Engineer: How does a nanobody grip a helical surface where arginines and lysines lie among exposed hydrophobic side chains, with an acidic patch alongside? That is the problem posed by this four helix bundle protein from a Gemmatimonadaceae bacterium.

The target sequence: MQDHRQLRVWKHAHDLAIRVRRATGNFPATGYGSLQSQAVRAAESIVFNIAEGCGAESPREFARYLDISIKSSFELEAECELAKDYGVLADDAWEDLDASIISTRRMLFALRKKVLLSPHARRVARREAAPS

The starting nanobody: QVKLQQSGGGLVQPGGSLRLSCAASESISSDYFMGWYRQAPGNQRELVATIESDGIIDYADSVKGRFTISRDNAKNTVYLQMNNLEPGDTAVYYCNLLDFGRRGRVDDYWGQGTQVTVSS

Predicted structure:
């Protein structure tokens, strides 16, 4: 198991979730609660699935959690773009969030490749996956 | 569509050096993940060295100190300098590009592969 707080991508995703909560907290008081809730949940899903993946016992299981985080990053981007198009997220705030979402996604893919294709991680996973 | 053109492989004796190149046919976005992977006969493809657009570099433990990945952004080219080669480095080497520059998608490109053979 790994400590998720040592992962670069977890730190980045954690900051992103805080920023999404702050940005969506500025939405008008009525009419946007569903969009706000969905965006916050998508951003938190990125963070939580990275942390759950660190508890995984195999590289393939870790990668499956990272896949959930990756999918949540695409959902979050769509929700933020919709908020921008509704006019409830300012263009500069949207651009800053979108850049962070894309950067987080890049780090998720990088970690996924390292988890699945690193020789050391694969040897450890094979030992753990084949109990005698 | 991006094509990755690899060059620089071949046959060398143990202790020798080779430099692999991987050139993208078009400009790469400002957000990318590139790297080198290798596959020996009978084995799965494994990560060798990676470089991210923000400059983060990572190496497999077996090549640390012997291999160096670098990038020339002006030429859209990534290099792998391989020094002090060992027979265990014998494999087909592949470059990979993940390009994150298009919203809502990730583009995944592989080079054609180049053979590296280390034999006395």
């Amino acid at each position: 198991m790994q400590d998720h707080r040592q992962l670069r991508v977890w730190k980045h995703a954690h900051d992103l979730a805080i920023r999404v909560r702050r940005a969506t907290g500025n939405f008008p008081a009525t009419g946007y609660g569903s969009l706000q809730s969905q965006a916050v949940r998508a951003a938190e899903s990125i963070v939580f699935n990275i942390a759950e993946g660190c508890g995984a016992e195999s590289p393939r299981e870790f990668a499956r959690y990272l896949d959930i985080s990756i999918k949540s990053s695409f959902e979050l981007e769509a929700e933020c773009e919709l908020a921008k198009d509704y006019g409830v997220l300012a263009d500069d705030a949207w651009e800053d969030l979108d850049a962070s979402i894309i950067s987080t996604r890049r780090m998720l893919f990088a970690l996924r490749k390292k988890v699945l294709l690193s020789p050391h991680a694969r040897r450890v996973a094979r030992r753990e996956a084949a109990p005698s | 569509q991006v094509k990755l053109q690899q060059s620089g492989g071949g046959l060398v004796q143990p202790g020798g050096s080779l430099r692999l190149s991987c050139a993208a046919s078009e400009s790469i976005s400002s957000d990318y993940f590139m790297g080198w992977y290798r596959q020996a006969p009978g084995n799965q493809r494994e990560l060798v060295a990676t470089i991210e657009s923000d400059g983060i570099i990572d190496y497999a433990d077996s090549v640390k100190g012997r291999f160096t990945i670098s990038r020339d952004n002006a030429k859209n080219t990534v290099y792998l300098q391989m020094n002090n080669l060992e027979p265990g480095d014998t494999a087909v080497y592949y470059c990979n590009l993940l390009d994150f520059g298009r919203r809502g998608r990730v583009d995944d490109y592989w080079g054609q592969g180049t053979q590296v053979t280390v034999s006395s």

Analyst: Every structure and binding effect here is predicted by computation, not measured. Numbering runs sequentially along each chain, without an antibody scheme. Each round makes swaps in the reference, the best binder so far.

Engineer: What do Glu52Lys and Asp108Glu do to the starting design?

Analyst: Computed binding drops sharply, and no reliable pose emerges. The binder's Glu52, in CDR2, forms salt bridges with target Arg8 and Arg106, while its Asp108, in CDR3, only grazes target Lys113. Lysine facing two arginines is the likelier culprit, though the swaps are not separated.

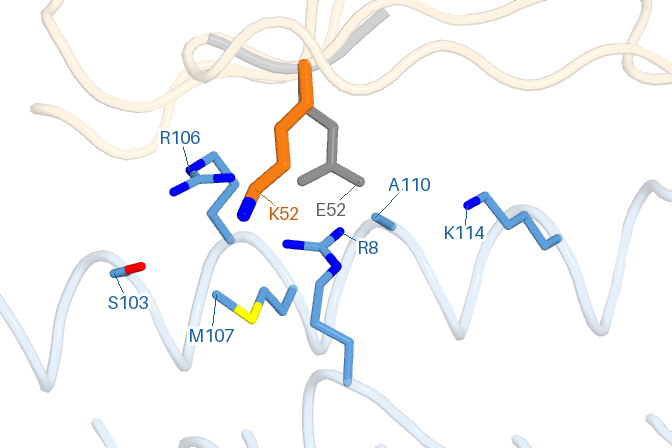
Glu52Lys laid onto the earlier pose near target Arg8 and Arg106, with the old side chain gray, the new one orange and target residues blue. Only one of the repeated predictions is pictured each time, with dashes for its possible hydrogen bonds; the text goes by what most predictions agree on, which may be fewer bonds.

Engineer: What about Ile56Tyr with Leu98Met?

Analyst: This variant is predicted to bind more tightly and becomes the reference. In CDR2, Tyr56 rests against target Arg8 as isoleucine did; in CDR3, Met98 keeps leucine's contacts with target Phe109 and Lys113. The binder's framework Asp61 also gains a hydrogen bond to target His120. An aromatic face suits arginine's flat charged group, and flexible methionine may fit better, but neither earns separate credit.

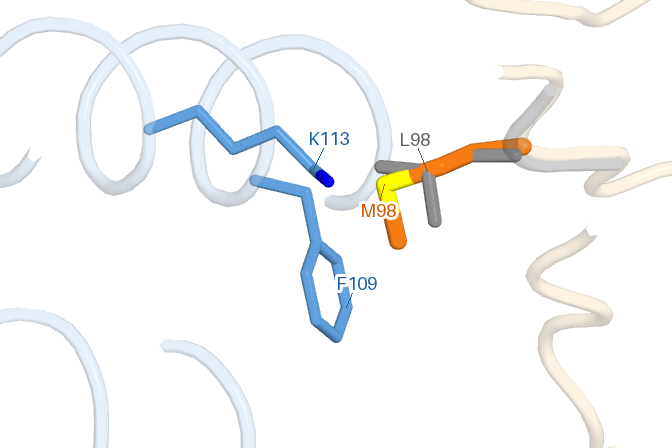
Leu98Met beside target Phe109 and Lys113.

Engineer: And Asp31Tyr with Asp108Trp?

Analyst: The predicted effect is strongly negative, leaving the pose uncertain. The binder's Asp31, in CDR1, lies against target Ile102 and pairs with target Arg106. Tyrosine gives up that charge, while tryptophan removes another acid near target Lys113 and adds bulk. Either could matter.

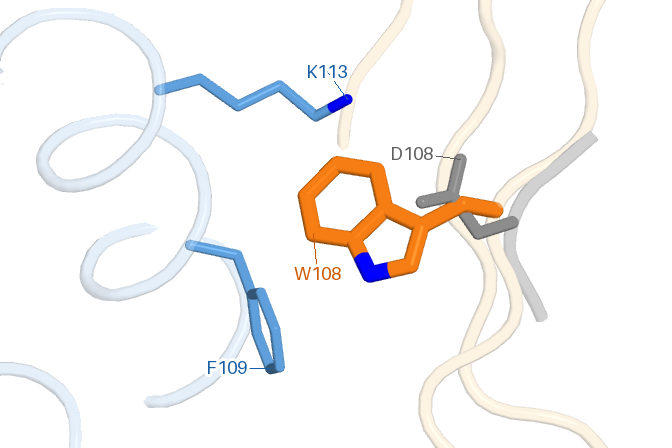
Asp108Trp laid onto the earlier pose near target Phe109 and Lys113.

Engineer: How do Ser53Pro and Tyr56Asn fare?

Analyst: Computed binding goes far down, with no dependable pose. The binder's Ser53 hydrogen-bonds to target Arg106 in the reference. Proline lacks the hydroxyl and may distort CDR2, and asparagine offers target Arg8 much less surface than tyrosine.

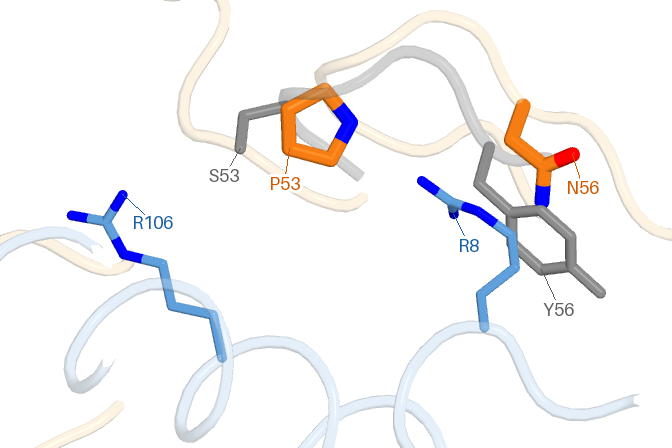
Tyr56Asn and Ser53Pro near target Arg8 and Arg106.

Engineer: What follows from Asp54Gln and Met98Asp?

Analyst: Much weaker predicted binding, and the binder cannot be placed with confidence. Its Asp54 bridges target Arg8 and Arg106, which neutral glutamine cannot do by charge. Aspartate at binder position 98 would also put a charge against target Phe109, a plausible cost despite nearby Lys113.

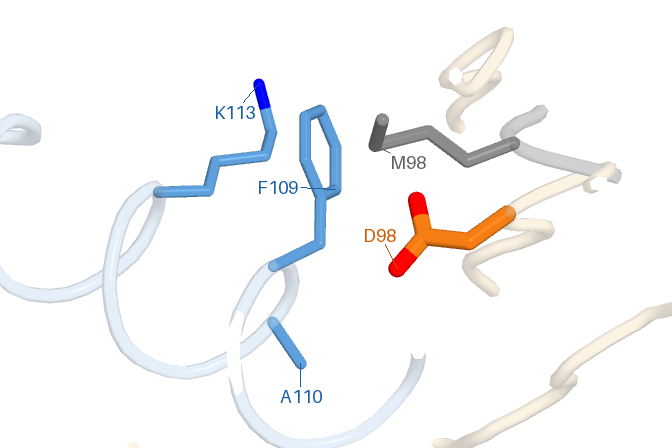
Met98Asp near target Phe109, Ala110 and Lys113.

Engineer: Take Ser53Thr with Tyr56Ser.

Analyst: The predicted effect is large and negative. Thr53 loses serine's hydrogen bond to target Arg106, and Ser56 hardly reaches target Arg8. The binder's Asp54 also loses Arg106, while its Glu52 picks up target Lys114. This suggests that CDR2's charge network is sensitive to neighbouring side chains.

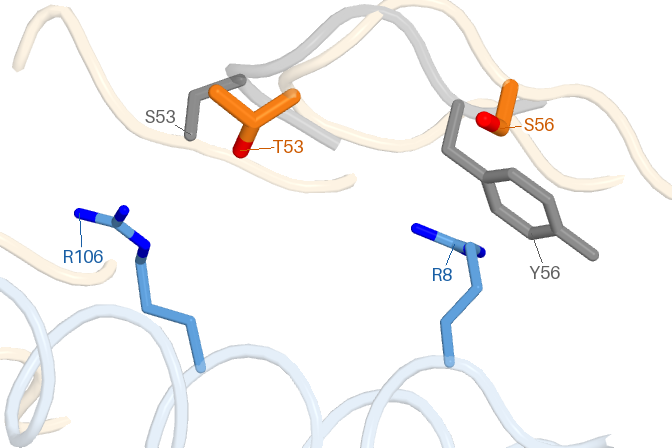
Tyr56Ser and Ser53Thr near target Arg8 and Arg106.

Engineer: What happens with Asp31Tyr and Phe100Ile?

Analyst: Computed binding falls steeply, and the pose shifts. Tyr31 holds no lasting contact where aspartate paired with target Arg106. In CDR3, Phe100 lies against target Arg105, Arg106 and Phe109; isoleucine keeps the latter two and adds a backbone hydrogen bond to Arg106. The binder's Glu52 and Asp54 both lose Arg106, which new salt bridges from its Arg102 apparently cannot offset.

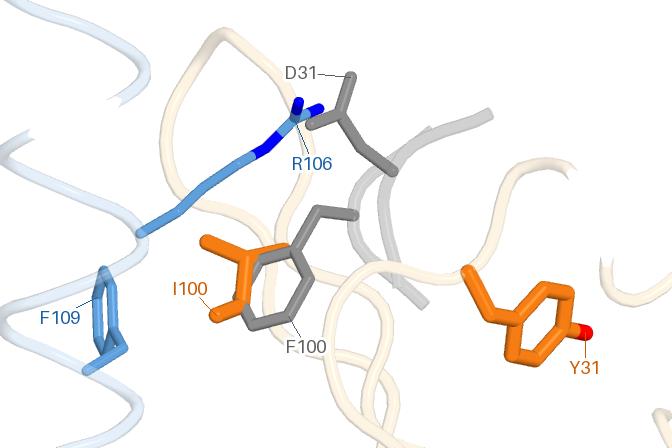
Phe100Ile and Asp31Tyr near target Arg106 and Phe109, with the old binder laid onto the new pose.

Engineer: And Arg103Lys with Gly104Asp, both in CDR3?

Analyst: The variant is predicted to bind far more weakly, without a trustworthy pose. In this reference, the binder's Arg103 only brushes target Glu77 and Glu81, and its Gly104 brushes target Phe74 and Glu77. Such light contacts explain little, though aspartate might repel Glu77 or restrict the loop.

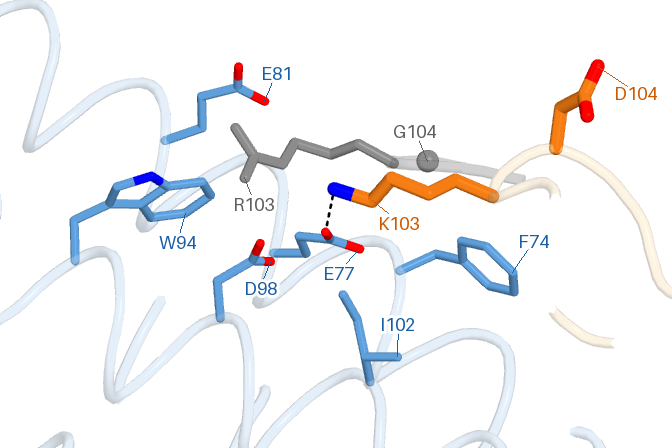
Arg103Lys and Gly104Asp near target Phe74, Glu77, Glu81 and Trp94.

Engineer: What about Ser53Asp and Arg105Leu?

Analyst: Computed binding goes down heavily, and the pose is unresolved. The binder's Arg105, in CDR3, scarcely meets target Phe74, whereas its Ser53 hydrogen-bonds to target Arg106. Aspartate might seem suited to that arginine, but it would sit between two binder acids. The contacts cannot settle the cause.

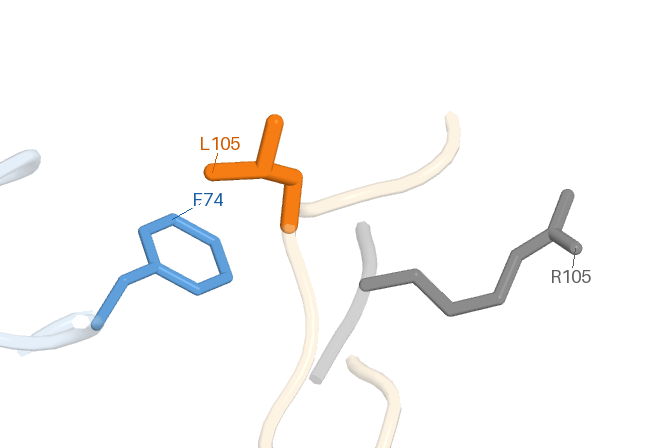
Arg105Leu laid onto the earlier pose near target Phe74.

Engineer: Consider Tyr56Ser with Arg103Ser.

Analyst: The effect on predicted binding is strongly negative, and the binder repositions. Ser56 hydrogen-bonds to target Arg8 in place of the ring's packing. Ser103 leaves the target's glutamates for a backbone hydrogen bond to target Arg105. The binder's Glu52 and Asp54 again lose target Arg106, probably a poor trade.

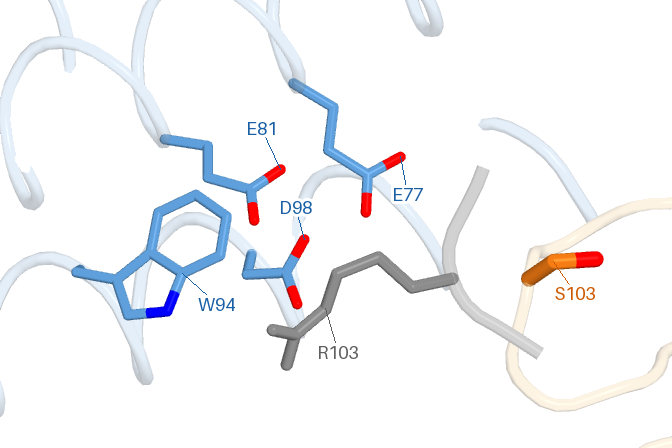
Arg103Ser near target Glu77, Glu81, Trp94 and Asp98.

Engineer: What do Asp99Glu and Gly101Leu give?

Analyst: Computed binding goes up, and both CDR3 swaps enter the reference. Binder position 99 has no stable target contact before or after, and Leu101 only skims target Ile102 and Arg105, where glycine made no steady contact. However, the binder's Arg102 gains a salt bridge with target Asp98. A better settled loop is one possible explanation.

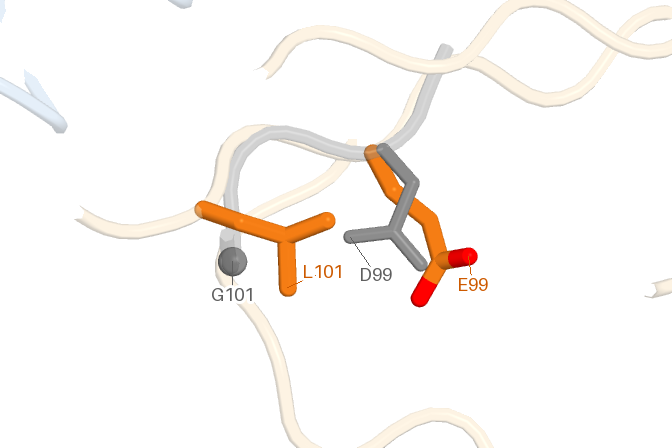
Gly101Leu and Asp99Glu, with no target residue close enough to be drawn.

Engineer: How about Asp31His with Phe100Gln?

Analyst: Predicted binding is much weaker, and no convincing pose remains. Histidine removes the acid paired with target Arg106, and glutamine removes the ring lying against target Arg105, Arg106 and Phe109. Arg106 stands to lose two partners at once, which may explain the drop.

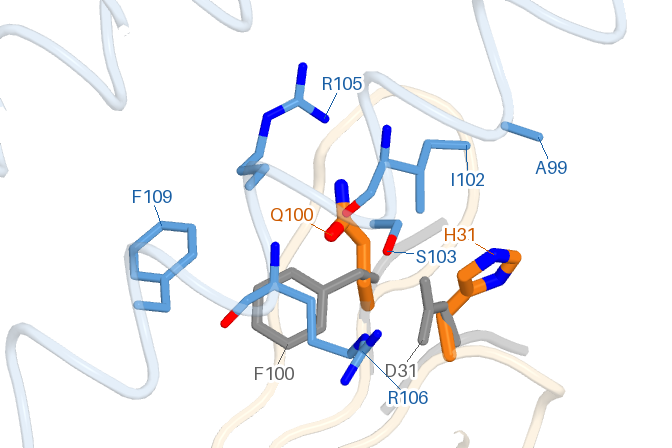
Phe100Gln and Asp31His near target Ile102, Arg105, Arg106 and Phe109.

Engineer: And Asp54Tyr with Arg103Lys?

Analyst: A large fall in computed binding, again with the pose in doubt. Tyrosine cannot replace Asp54's salt bridges to target Arg8 and Arg106. The binder's Arg103 now pairs with target Glu81 and makes a backbone hydrogen bond to target Glu77. Lysine keeps that charge, so I suspect the lost acid, although Arg103Lys also appears in an earlier steep drop.

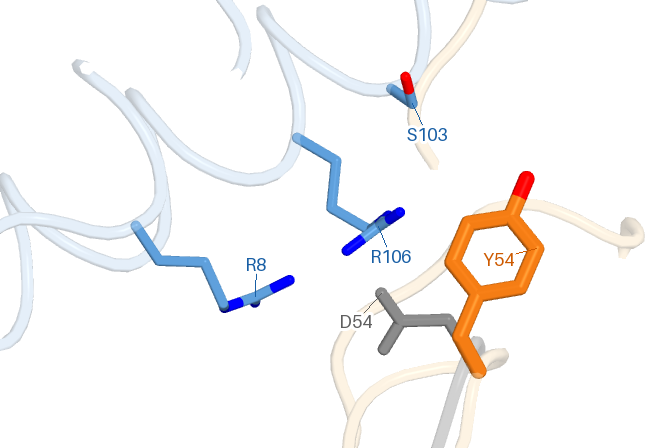
Asp54Tyr laid onto the earlier pose near target Arg8, Ser103 and Arg106.

Engineer: What comes of Tyr56Trp and Leu101Phe?

Analyst: Computed binding is about unchanged, so the reference stays. Trp56 covers target Arg8 as tyrosine does, and Phe101, like leucine, only grazes target Ile102 and Arg105. The larger rings seem tolerated but find no new partners.

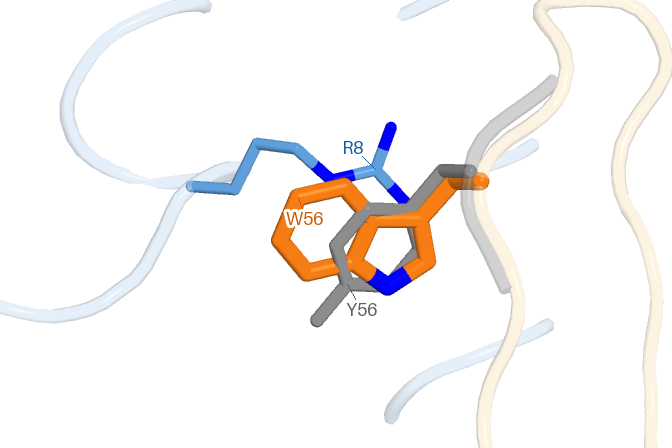
Tyr56Trp beside target Arg8.

Engineer: What about Asp58Thr with Arg103Tyr?

Analyst: The predicted effect is roughly neutral, and neither is carried forward. In CDR2, Thr58 touches target Lys114 where aspartate formed a salt bridge. Tyr103 keeps the backbone hydrogen bond to target Glu77 and trades the Glu81 salt bridge for packing on target Glu81 and Trp94. Packing can apparently stand in for these charge pairs, unless the swaps offset each other.

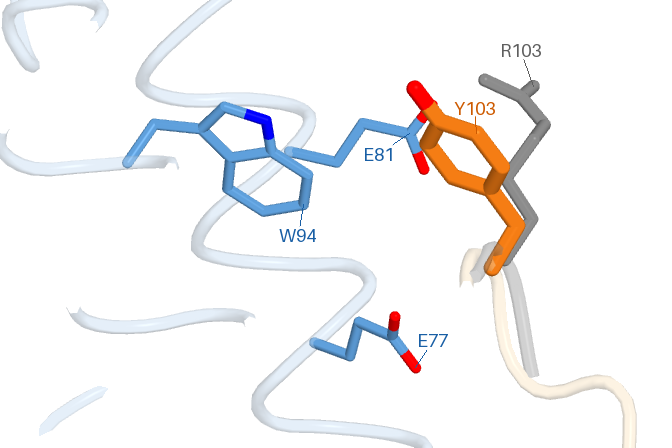
Arg103Tyr beside target Glu77, Glu81 and Trp94.

Engineer: And Arg102Ser with Gly104Arg?

Analyst: This variant is predicted to bind far more weakly, in a shifted pose. The binder's Arg102 lies on target Trp94 and pairs with target Glu95 and Asp98; serine keeps none of this. Arg104 rests on target Phe74 but lacks glycine's backbone hydrogen bond to target Glu77. CDR3 appears to lose much of its hold on the acidic patch.

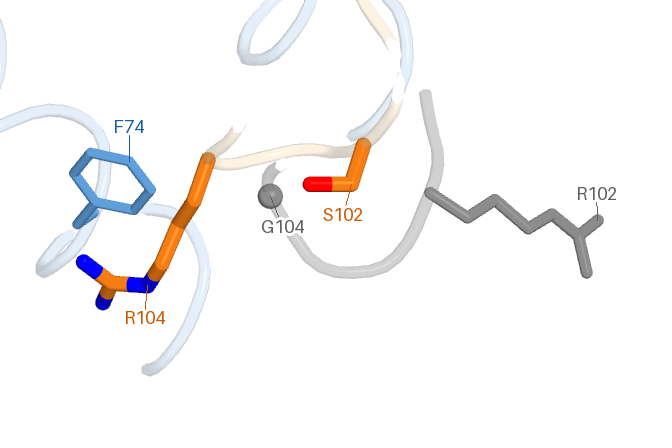
Arg102Ser and Gly104Arg near target Phe74, with the old binder laid onto the new pose.

Engineer: Which design is best overall?

Analyst: The one carrying Ile56Tyr, Leu98Met, Asp99Glu and Gly101Leu. It is predicted to bind far more tightly than the start, with a confidently modelled interface.

Its sequence: QVKLQQSGGGLVQPGGSLRLSCAASESISSDYFMGWYRQAPGNQRELVATIESDGYIDYADSVKGRFTISRDNAKNTVYLQMNNLEPGDTAVYYCNLMEFLRRGRVDDYWGQGTQVTVSS

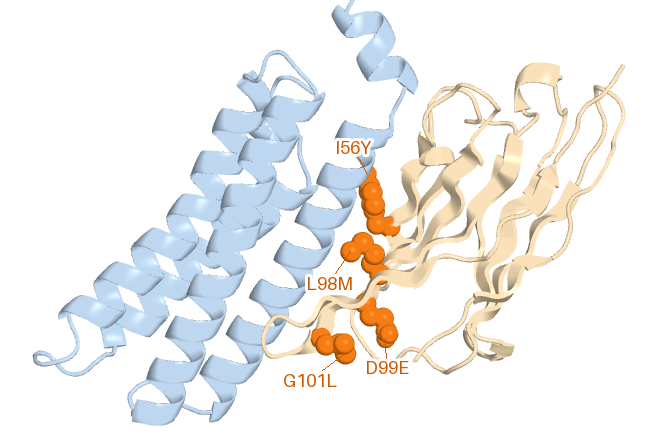
The final complex, with the target pale blue, the binder pale orange and the side chains that differ from the start as orange spheres.

Engineer: So what does this target want from a binder?

Analyst: The predictions favor acids at binder positions 31, 52 and 54 around target Arg106, with the latter two also reaching Arg8. They favor serine at 53 and a large side chain, such as tyrosine or tryptophan, at 56. Target Phe109 is covered by the binder's hydrophobic Phe33, Met98, Phe100 and Val106, while framework Tyr37 and Leu47 meet target Leu117. At the acidic patch, the preferred binder has Arg102 and Gly104. Binder positions 58, 101 and 103 allow some variety.

Since the swaps all come in pairs, the warnings for single positions are inferences. The predictions argue against neutralizing or reversing the acids around Arg106, shrinking binder position 56, putting polar side chains against Phe109, and stripping the binder's Arg102 from the acidic patch.